Biochemist: The target is Cystatin-1 from Ornithodoros moubata.

Target sequence: QRGFVGGWSQVDPKIRPDLLELAHFAVASQTAGLEYYHTVLELTKASQQVVAGVNYKLTLKVAPSKCKVSETVYSKELCQPQLNAAPKDCEAQLYVVPWRNTKEVTSFECN

Starting minibinder: QNIYDYLLDRIKEAVEYLDNGDYEKFIKNVRKLYKIFKEHGVSKEDYIEYVRYFLYEKGLSLYIEELDFEEILNQ

Predicted complex (target, then binder):
């Protein structure tokens, strides 16, 4: 077990569209207790940490979407937010190794 | 800047040599940096993953499959 890791550094979500895709992957994975998928309204902050792979910490605004978990596979194009849904702030953490097609949501917490 | 971030930036610089077409300088620096990373307790496997990350980040993913890192690091 190794303790060598890079530090956390902030990355600009506007120049990293791949991180918005990870945000959608994260909300798609979080279905426990939901009738409707949540969807991402905004990726407001992103940080990364180089390990043997990359740890990401994503700050999101999310809202319930129009897609029922029981009837639909999540799609960012189809699962638009419900009208007048109140946004909530969440933090997702992911471990990603793109060259091995590995991605995993390691934590997801909302206020 | 901690020492680990400094060392990772050196790998990023080495990958930029490859991006600019200087394969020999890339290889030379990858070998040199491995010795330093090993002194800091980084395994060969983890070191190779760090190099793969910067290759991927630079858009050089074909080299991830093409390079024989075991041979490169067994100088």
């Amino acid at each position: 077990q190794r303790g060598f890791v890079g530090g956390w550094s902030q990355v600009d979500p506007k120049i990293r569209p791949d991180l918005l895709e990870l945000a959608h992957f994260a909300v798609a994975s979080q279905t426990a207790g939901l009738e409707y998928y949540h969807t991402v309204l905004e990726l407001t902050k992103a940080s990364q940490q180089v390990v043997a792979g990359v740890n990401y910490k994503l700050t999101l605004k999310v809202a319930p979407s129009k897609c029922k978990v029981s009837e639909t596979v999540y799609s960012k194009e189809l699962c638009q937010p419900q009208l007048n849904a109140a946004p909530k702030d969440c933090e997702a953490q992911l471990y990603v190794v793109p060259w091995r097609n590995t991605k995993e949501v390691t934590s997801f917490e909302c206020n | 800047q901690n020492i680990y971030d400094y060392l990772l930036d050196r790998i990023k610089e080495a990958v930029e040599y490859l991006d600019n077409g200087d394969y020999e300088k890339f290889i030379k620096n990858v070998r040199k940096l491995y010795k330093i990373f090993k002194e800091h307790g980084v395994s060969k496997e983890d070191y190779i993953e760090y190099v793969r990350y910067f290759l991927y980040e630079k858009g050089l993913s074909l080299y991830i499959e093409e390079l024989d890192f075991e041979e490169i690091l067994n100088q």

Nothing here is measured: all structures and effects on binding are computed predictions.

What happens when the first step makes the binder edits Tyr50Leu and Tyr53Phe?

Structural biologist: Tyr50 hydrogen-bonds to the backbone of target Phe4 and rests against Phe4, Val50 and Val51. Binder Tyr53 hydrogen-bonds to target Gln48 and touches Val50, Val54 and Trp99. The variant scores level with the start, which remains the parent sequence. Its placement on the target is uncertain, so contacts cannot explain the tie.

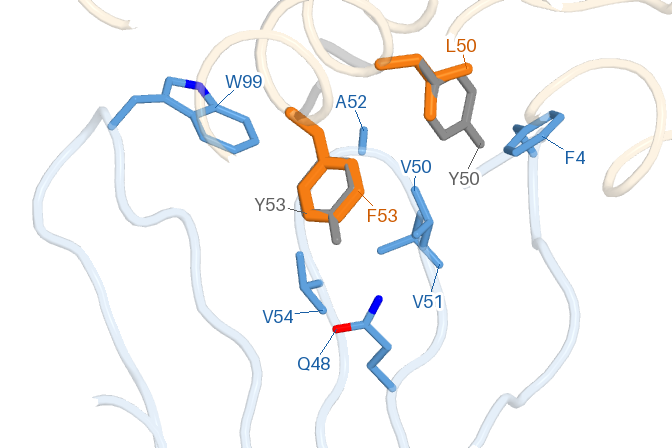
Tyr50Leu and Tyr53Phe near target Phe4, Gln48, Val50 and Trp99, with old side chains gray, new ones orange and target residues blue. Here and below, any dashes link polar atoms that lie close in one sampled model; the text goes by what most predictions agree on, which may be fewer bonds.

Biochemist: What about Asp9Glu with Tyr53His?

Structural biologist: Asp9, in helix 1, has no stable target contact, while Tyr53, in helix 3, spans target Gln48, Val50, Val54 and Trp99. The pair is predicted to boost binding slightly and gives the new parent sequence. His53 keeps only target Val50 and Trp99, and binder Tyr50 gains target Ala52. A smaller ring seems sufficient, though neither edit is isolated.

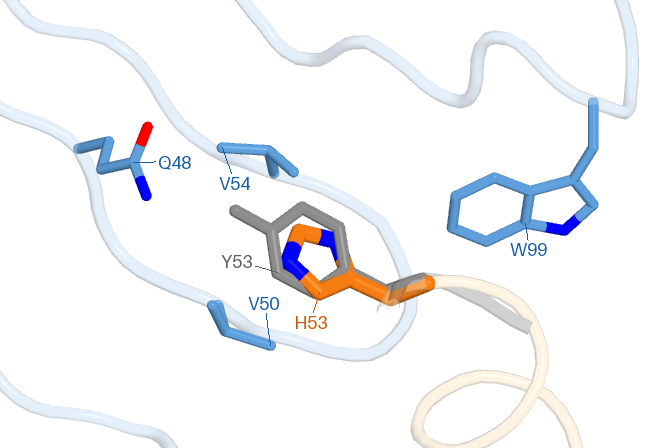
Tyr53His beside target Gln48, Val50, Val54 and Trp99.

Biochemist: How does Glu49Leu fare?

Structural biologist: Glu49, in helix 3, lies against target Ala52 and Trp99, hydrogen-bonds to that tryptophan and forms a salt bridge with target Arg100. This edit is predicted to be severely damaging and is dropped. No reliable bound arrangement emerges. Leucine offers neither a negative charge nor a side-chain hydrogen-bond acceptor, which probably explains the loss.

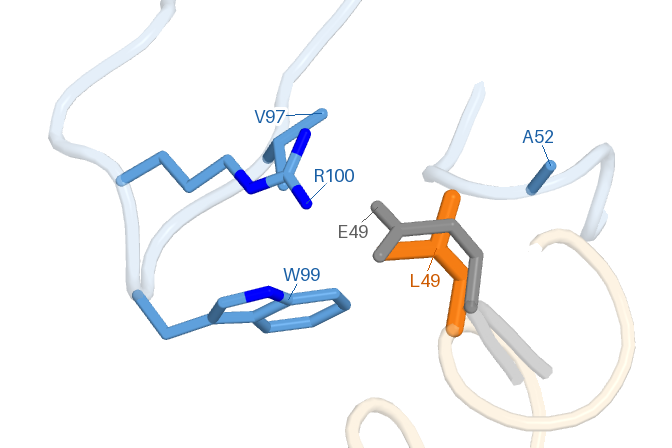
Glu49Leu beside target Ala52, Trp99 and Arg100.

Biochemist: And Asp5Asn, Leu8Tyr and His53Asn together?

Structural biologist: Asp5 hydrogen-bonds to the backbone of target Gly7, Leu8 sits against target Phe4 and Val50, and His53 meets target Val50 and Trp99. The variant scores far below the parent sequence, which stays. The binder cannot be placed with confidence. Tyrosine may crowd the leucine's nonpolar site, but any of these edits could be responsible.

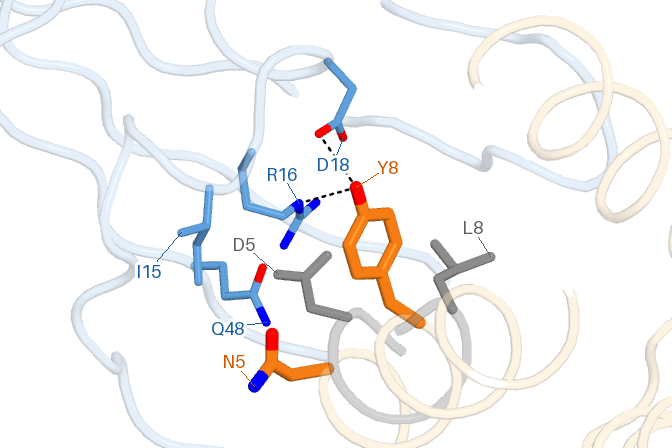
Leu8Tyr and Asp5Asn, with the old binder overlaid on the new pose, near target Ile15, Arg16, Asp18 and Gln48.

Biochemist: What comes of Val42Thr, Lys44Met and Tyr56Trp?

Structural biologist: Val42, in a loop, touches target Phe4. In helix 3, Lys44 has no lasting contact and Tyr56 leans on target Pro98 and Trp99. This is a far better predicted binder and becomes the parent sequence. Trp56 keeps the same partners, Thr42 and Met44 make no steady contact, and binder His53 loses target Val50. The larger indole ring may cover the target's loop more fully, but the gain belongs to the edits as a group.

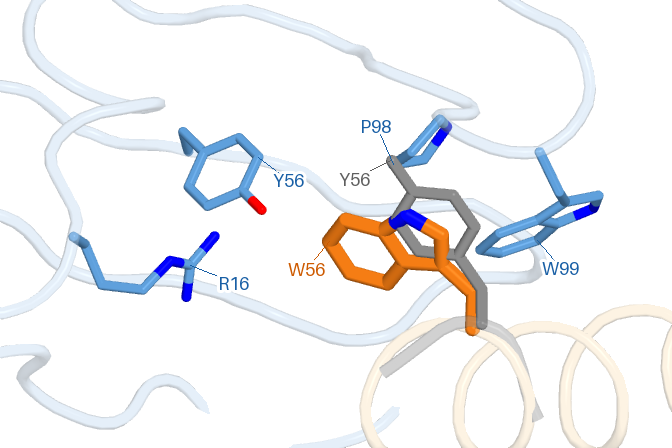
Binder edit Tyr56Trp with target Arg16, Pro98, Trp99 and the target's own Tyr56.

Biochemist: Where do Tyr4Asn and Arg52His lead?

Structural biologist: Tyr4, in helix 1, currently touches target Val5. Arg52, in helix 3, lies on target Trp99, close to the positive charge of target Arg100. The edits are expected to enhance affinity slightly, and both are carried forward. Asn4 touches target Phe4 and hydrogen-bonds to the backbone of Val5. Binder His52 keeps target Trp99, and His53 regains target Val50. The added hydrogen bond or reduced charge repulsion could each contribute.

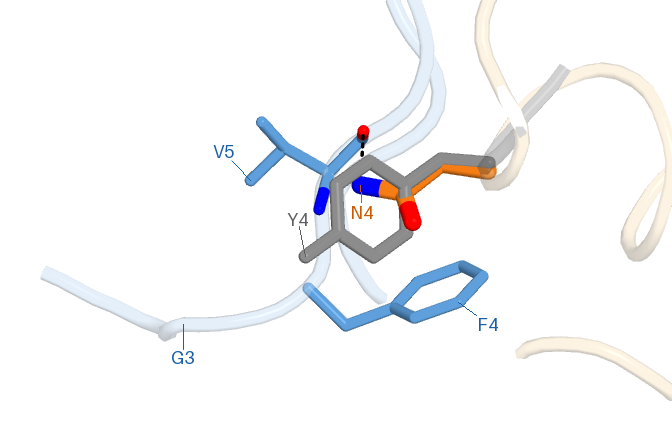
Tyr4Asn beside target Gly3, Phe4 and Val5.

Biochemist: What does Tyr50Leu do on its own?

Structural biologist: Tyr50, in helix 3, hydrogen-bonds to the backbone of target Phe4 and contacts Phe4, Val50, Val51 and Ala52. The variant scores above the parent sequence and replaces it. Leu50 touches only target Phe4 and Ala52, and binder Leu7 loses target Phe4. These losses do not explain the gain, though a compact nonpolar side chain might fit more easily. The earlier tie involved a different parent sequence and an accompanying Tyr53Phe, so context seems to matter.

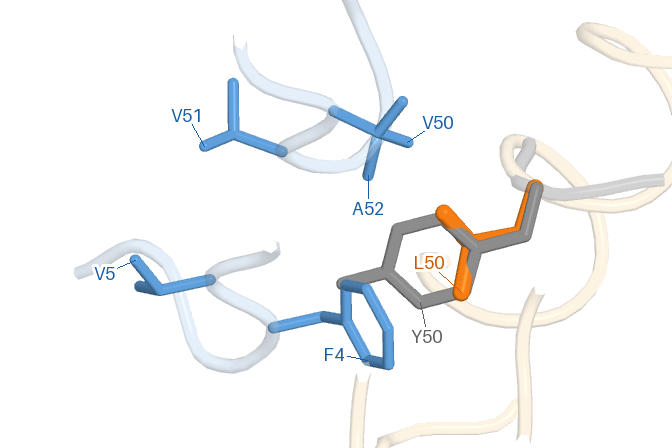
Tyr50Leu among target Phe4, Val50, Val51 and Ala52.

Biochemist: Suppose the step is Leu50Phe, His52Arg and His53Ala?

Structural biologist: Leu50 meets target Phe4 and Ala52, both histidines touch target Trp99, and His53 also reaches target Val50. The combination is predicted to diminish binding sharply and is discarded. There is no trustworthy pose to inspect. Added bulk at binder position 50, renewed repulsion at 52 and the missing ring at 53 are all plausible causes.

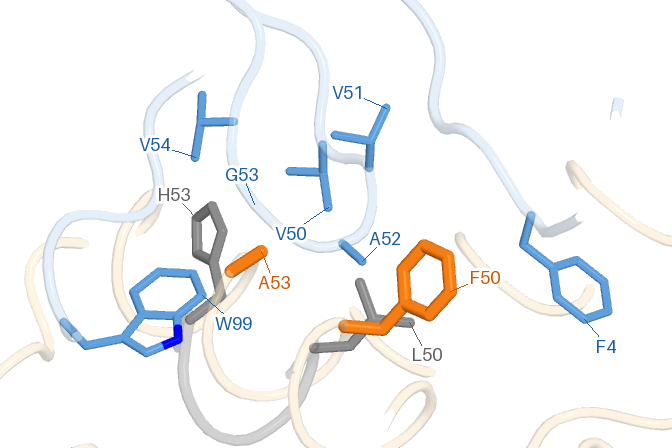
His53Ala and Leu50Phe near target Phe4, Val50, Ala52 and Trp99.

Biochemist: How about Glu49Asp with Trp56Tyr?

Structural biologist: Glu49 engages target Ala52, Trp99 and Arg100, and Trp56 covers target Pro98 and Trp99. The result is a poorer predicted binder, so the parent sequence stands. Both new residues keep those partners, including the hydrogen bond and salt bridge. Smaller side chains may make the same interactions with less favorable geometry.

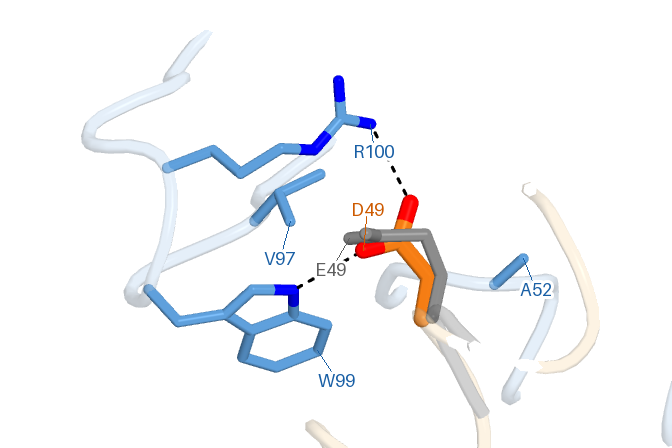
Glu49Asp beside target Ala52, Val97, Trp99 and Arg100.

Biochemist: And Glu49Asp with Phe54Tyr?

Structural biologist: Glu49 has those same partners, while Phe54, in helix 3, has no consistent target contact. Predicted binding is essentially unchanged, and neither edit is kept. Asp49 preserves the glutamate's interactions, and Tyr54 just grazes target Val50. So faint a contact says little about whether one edit offsets the other.

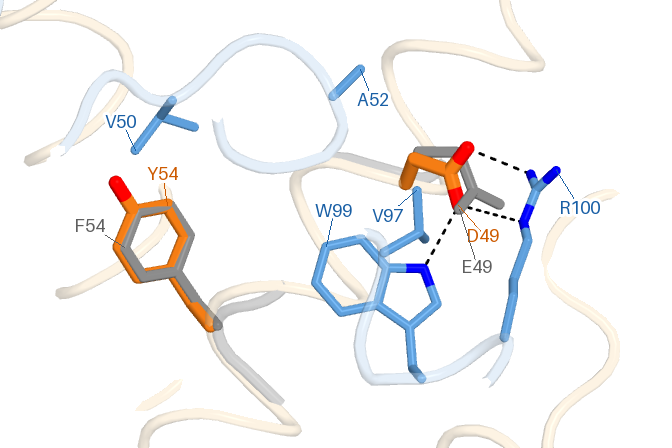
Glu49Asp and Phe54Tyr with target Val50, Ala52, Trp99 and Arg100.

Biochemist: What if Trp56Tyr comes with Gln1Met?

Structural biologist: Trp56 rests on target Pro98 and Trp99, and Gln1, at the binder's tip, has no regular partner. The pair is predicted to be tolerated, with no gain to displace the parent sequence. Met1 stays unengaged and Tyr56 keeps the loop contacts. Tyrosine apparently can serve here, which cautions against crediting tryptophan alone for the earlier large gain.

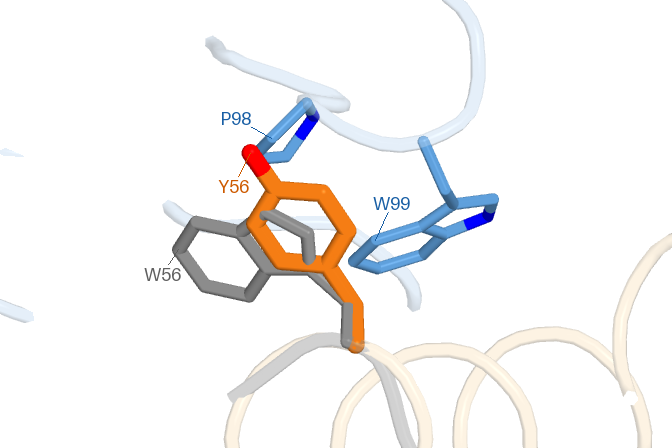
Trp56Tyr against target Pro98 and Trp99.

Biochemist: What follows from Asn4Tyr and Trp56Phe?

Structural biologist: Asn4 touches target Phe4 and bonds to the backbone of Val5, while binder Trp56 covers target Pro98 and Trp99. These edits are expected to reduce affinity greatly and are dropped. Tyr4 keeps target Phe4 but lacks the hydrogen bond, and Phe56 retains the tryptophan's partners. Binder His53 loses target Val50, while Asp46 gains target Gln1. The missing bond and the smaller, wholly nonpolar ring at 56 may both matter.

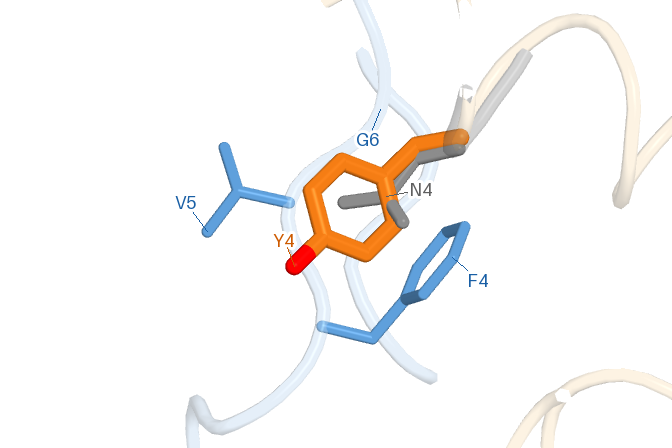
Asn4Tyr beside target Phe4, Val5 and Gly6.

Biochemist: How does Leu8Met compare?

Structural biologist: Leu8, in helix 1, nestles against target Phe4 and Val50. The variant scores about even with the parent sequence, which is retained. Met8 keeps these contacts, binder Asp46 gains a hydrogen bond to the backbone of target Phe4, and Leu50 loses target Ala52. A flexible nonpolar chain of similar size seems an adequate substitute.

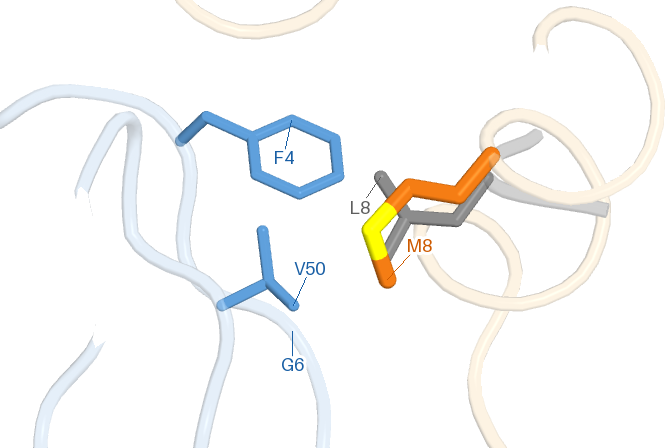
Leu8Met near target Phe4, Gly6 and Val50.

Biochemist: What about Glu49Asp alone?

Structural biologist: Glu49 touches target Ala52 and Trp99, hydrogen-bonds to the latter and pairs with target Arg100. Shortening it is predicted to diminish binding, so glutamate stays. Asp49 keeps all these interactions, and binder Asp46 picks up target Arg2. With the edit isolated, the likely reading is that glutamate's extra methylene positions the carboxylate better.

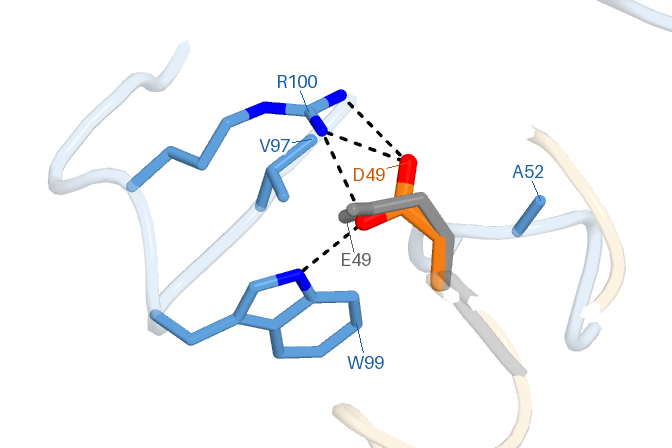
Glu49Asp with target Ala52, Trp99 and Arg100.

Biochemist: And Glu49Asp alongside His52Tyr?

Structural biologist: Glu49 again links target Ala52, Trp99 and Arg100, and His52 rests on that same tryptophan. Expected affinity hardly moves, and the parent sequence stays. Both replacements keep their contacts. Binder Glu45, Asp46 and Asp49 gain salt bridges to target Arg2, while His53 loses target Val50. The new charge pairs may compensate for the shorter acid.

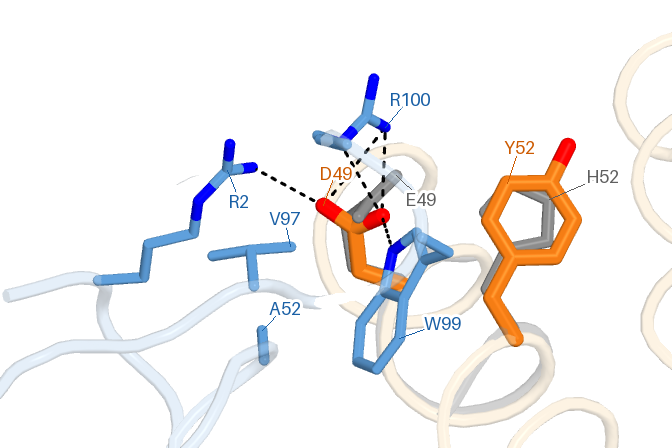
Glu49Asp and His52Tyr near target Arg2, Trp99 and Arg100.

Biochemist: What do Gln1Ser and Trp56Lys do?

Structural biologist: Binder Gln1 has no persistent contact, whereas Trp56 lies over target Pro98 and Trp99. This is a much poorer predicted binder and is set aside. Its binding position is unresolved. Lysine is the likelier cause, since it removes an aromatic face and brings positive charge toward the loop bearing target Arg100, but the edits are not separated.

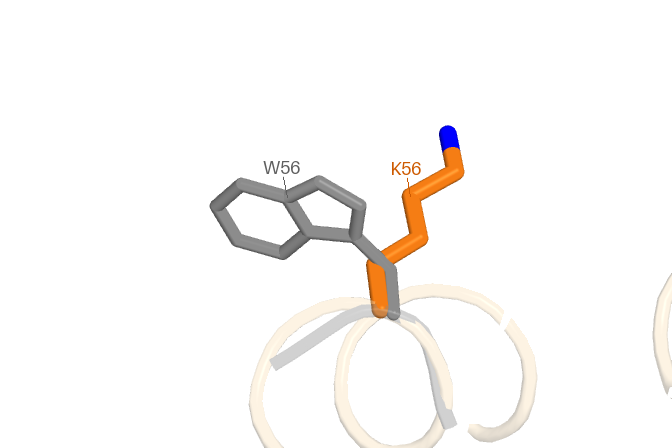
Trp56Lys, with the old binder overlaid on the new pose and no target residue near enough to draw.

Biochemist: How do Asn4Trp, Asp46Glu and His52Trp fare?

Structural biologist: Asn4 contacts target Phe4 and the backbone of Val5. Binder Asp46, in helix 3, hydrogen-bonds to the backbone of target Gly3 and touches target Ala52, and His52 meets target Trp99. Together the edits are predicted to be highly damaging, and none is kept. No dependable complex emerges. Each enlarges a side chain, so crowding or disrupted backbone bonds could be responsible.

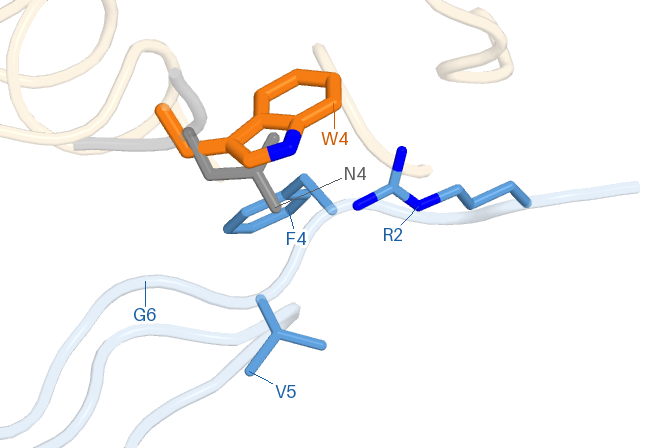
Asn4Trp near target Arg2, Phe4, Val5 and Gly6.

Biochemist: Which design comes out best overall?

Structural biologist: The parent sequence from step seven, a far better predicted binder than the start, with a confidently modelled interface. It carries Tyr4Asn, Asp9Glu, Val42Thr, Lys44Met, Tyr50Leu, Arg52His, Tyr53His and Tyr56Trp.

Final sequence: QNINDYLLERIKEAVEYLDNGDYEKFIKNVRKLYKIFKEHGTSMEDYIELVHHFLWEKGLSLYIEELDFEEILNQ

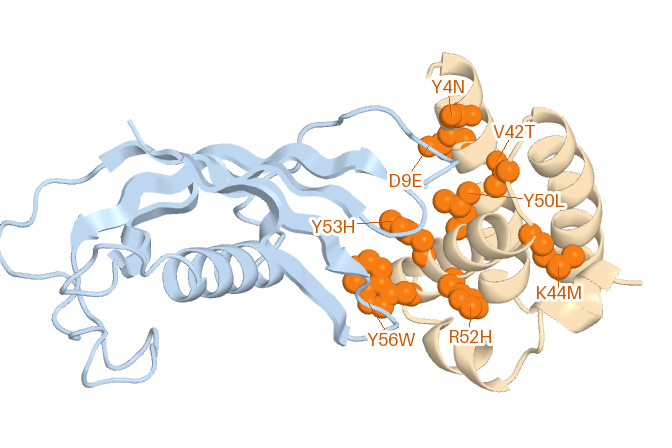
The final complex, with the target pale blue, the binder pale orange and side chains that differ from the start as orange spheres.

Biochemist: So what does this target want from a binder?

Structural biologist: The predictions favor covering the target's loop residues Phe4 and Trp99, along with Val50 and Ala52. Around target Phe4, they favor nonpolar packing from binder Leu8, Phe37 and Leu50, with methionine tolerated at 8 and leucine preferred to tyrosine at 50. Short polar binder residues, Asn4, Asp5 and Asp46, hydrogen-bond to the nearby target backbone.

Around target Trp99, they favor glutamate at binder position 49, which also pairs with target Arg100. Binder His52, His53 and Ile64 add packing, as does tryptophan or perhaps tyrosine at 56.

They disfavor leucine at 49 and, less strongly, a lone switch to aspartate. On the weaker evidence of combined edits, they also argue against bulky rings at binder positions 4 and 8, positive charge at 52 or 56, phenylalanine at 56, and removing the ring at 53.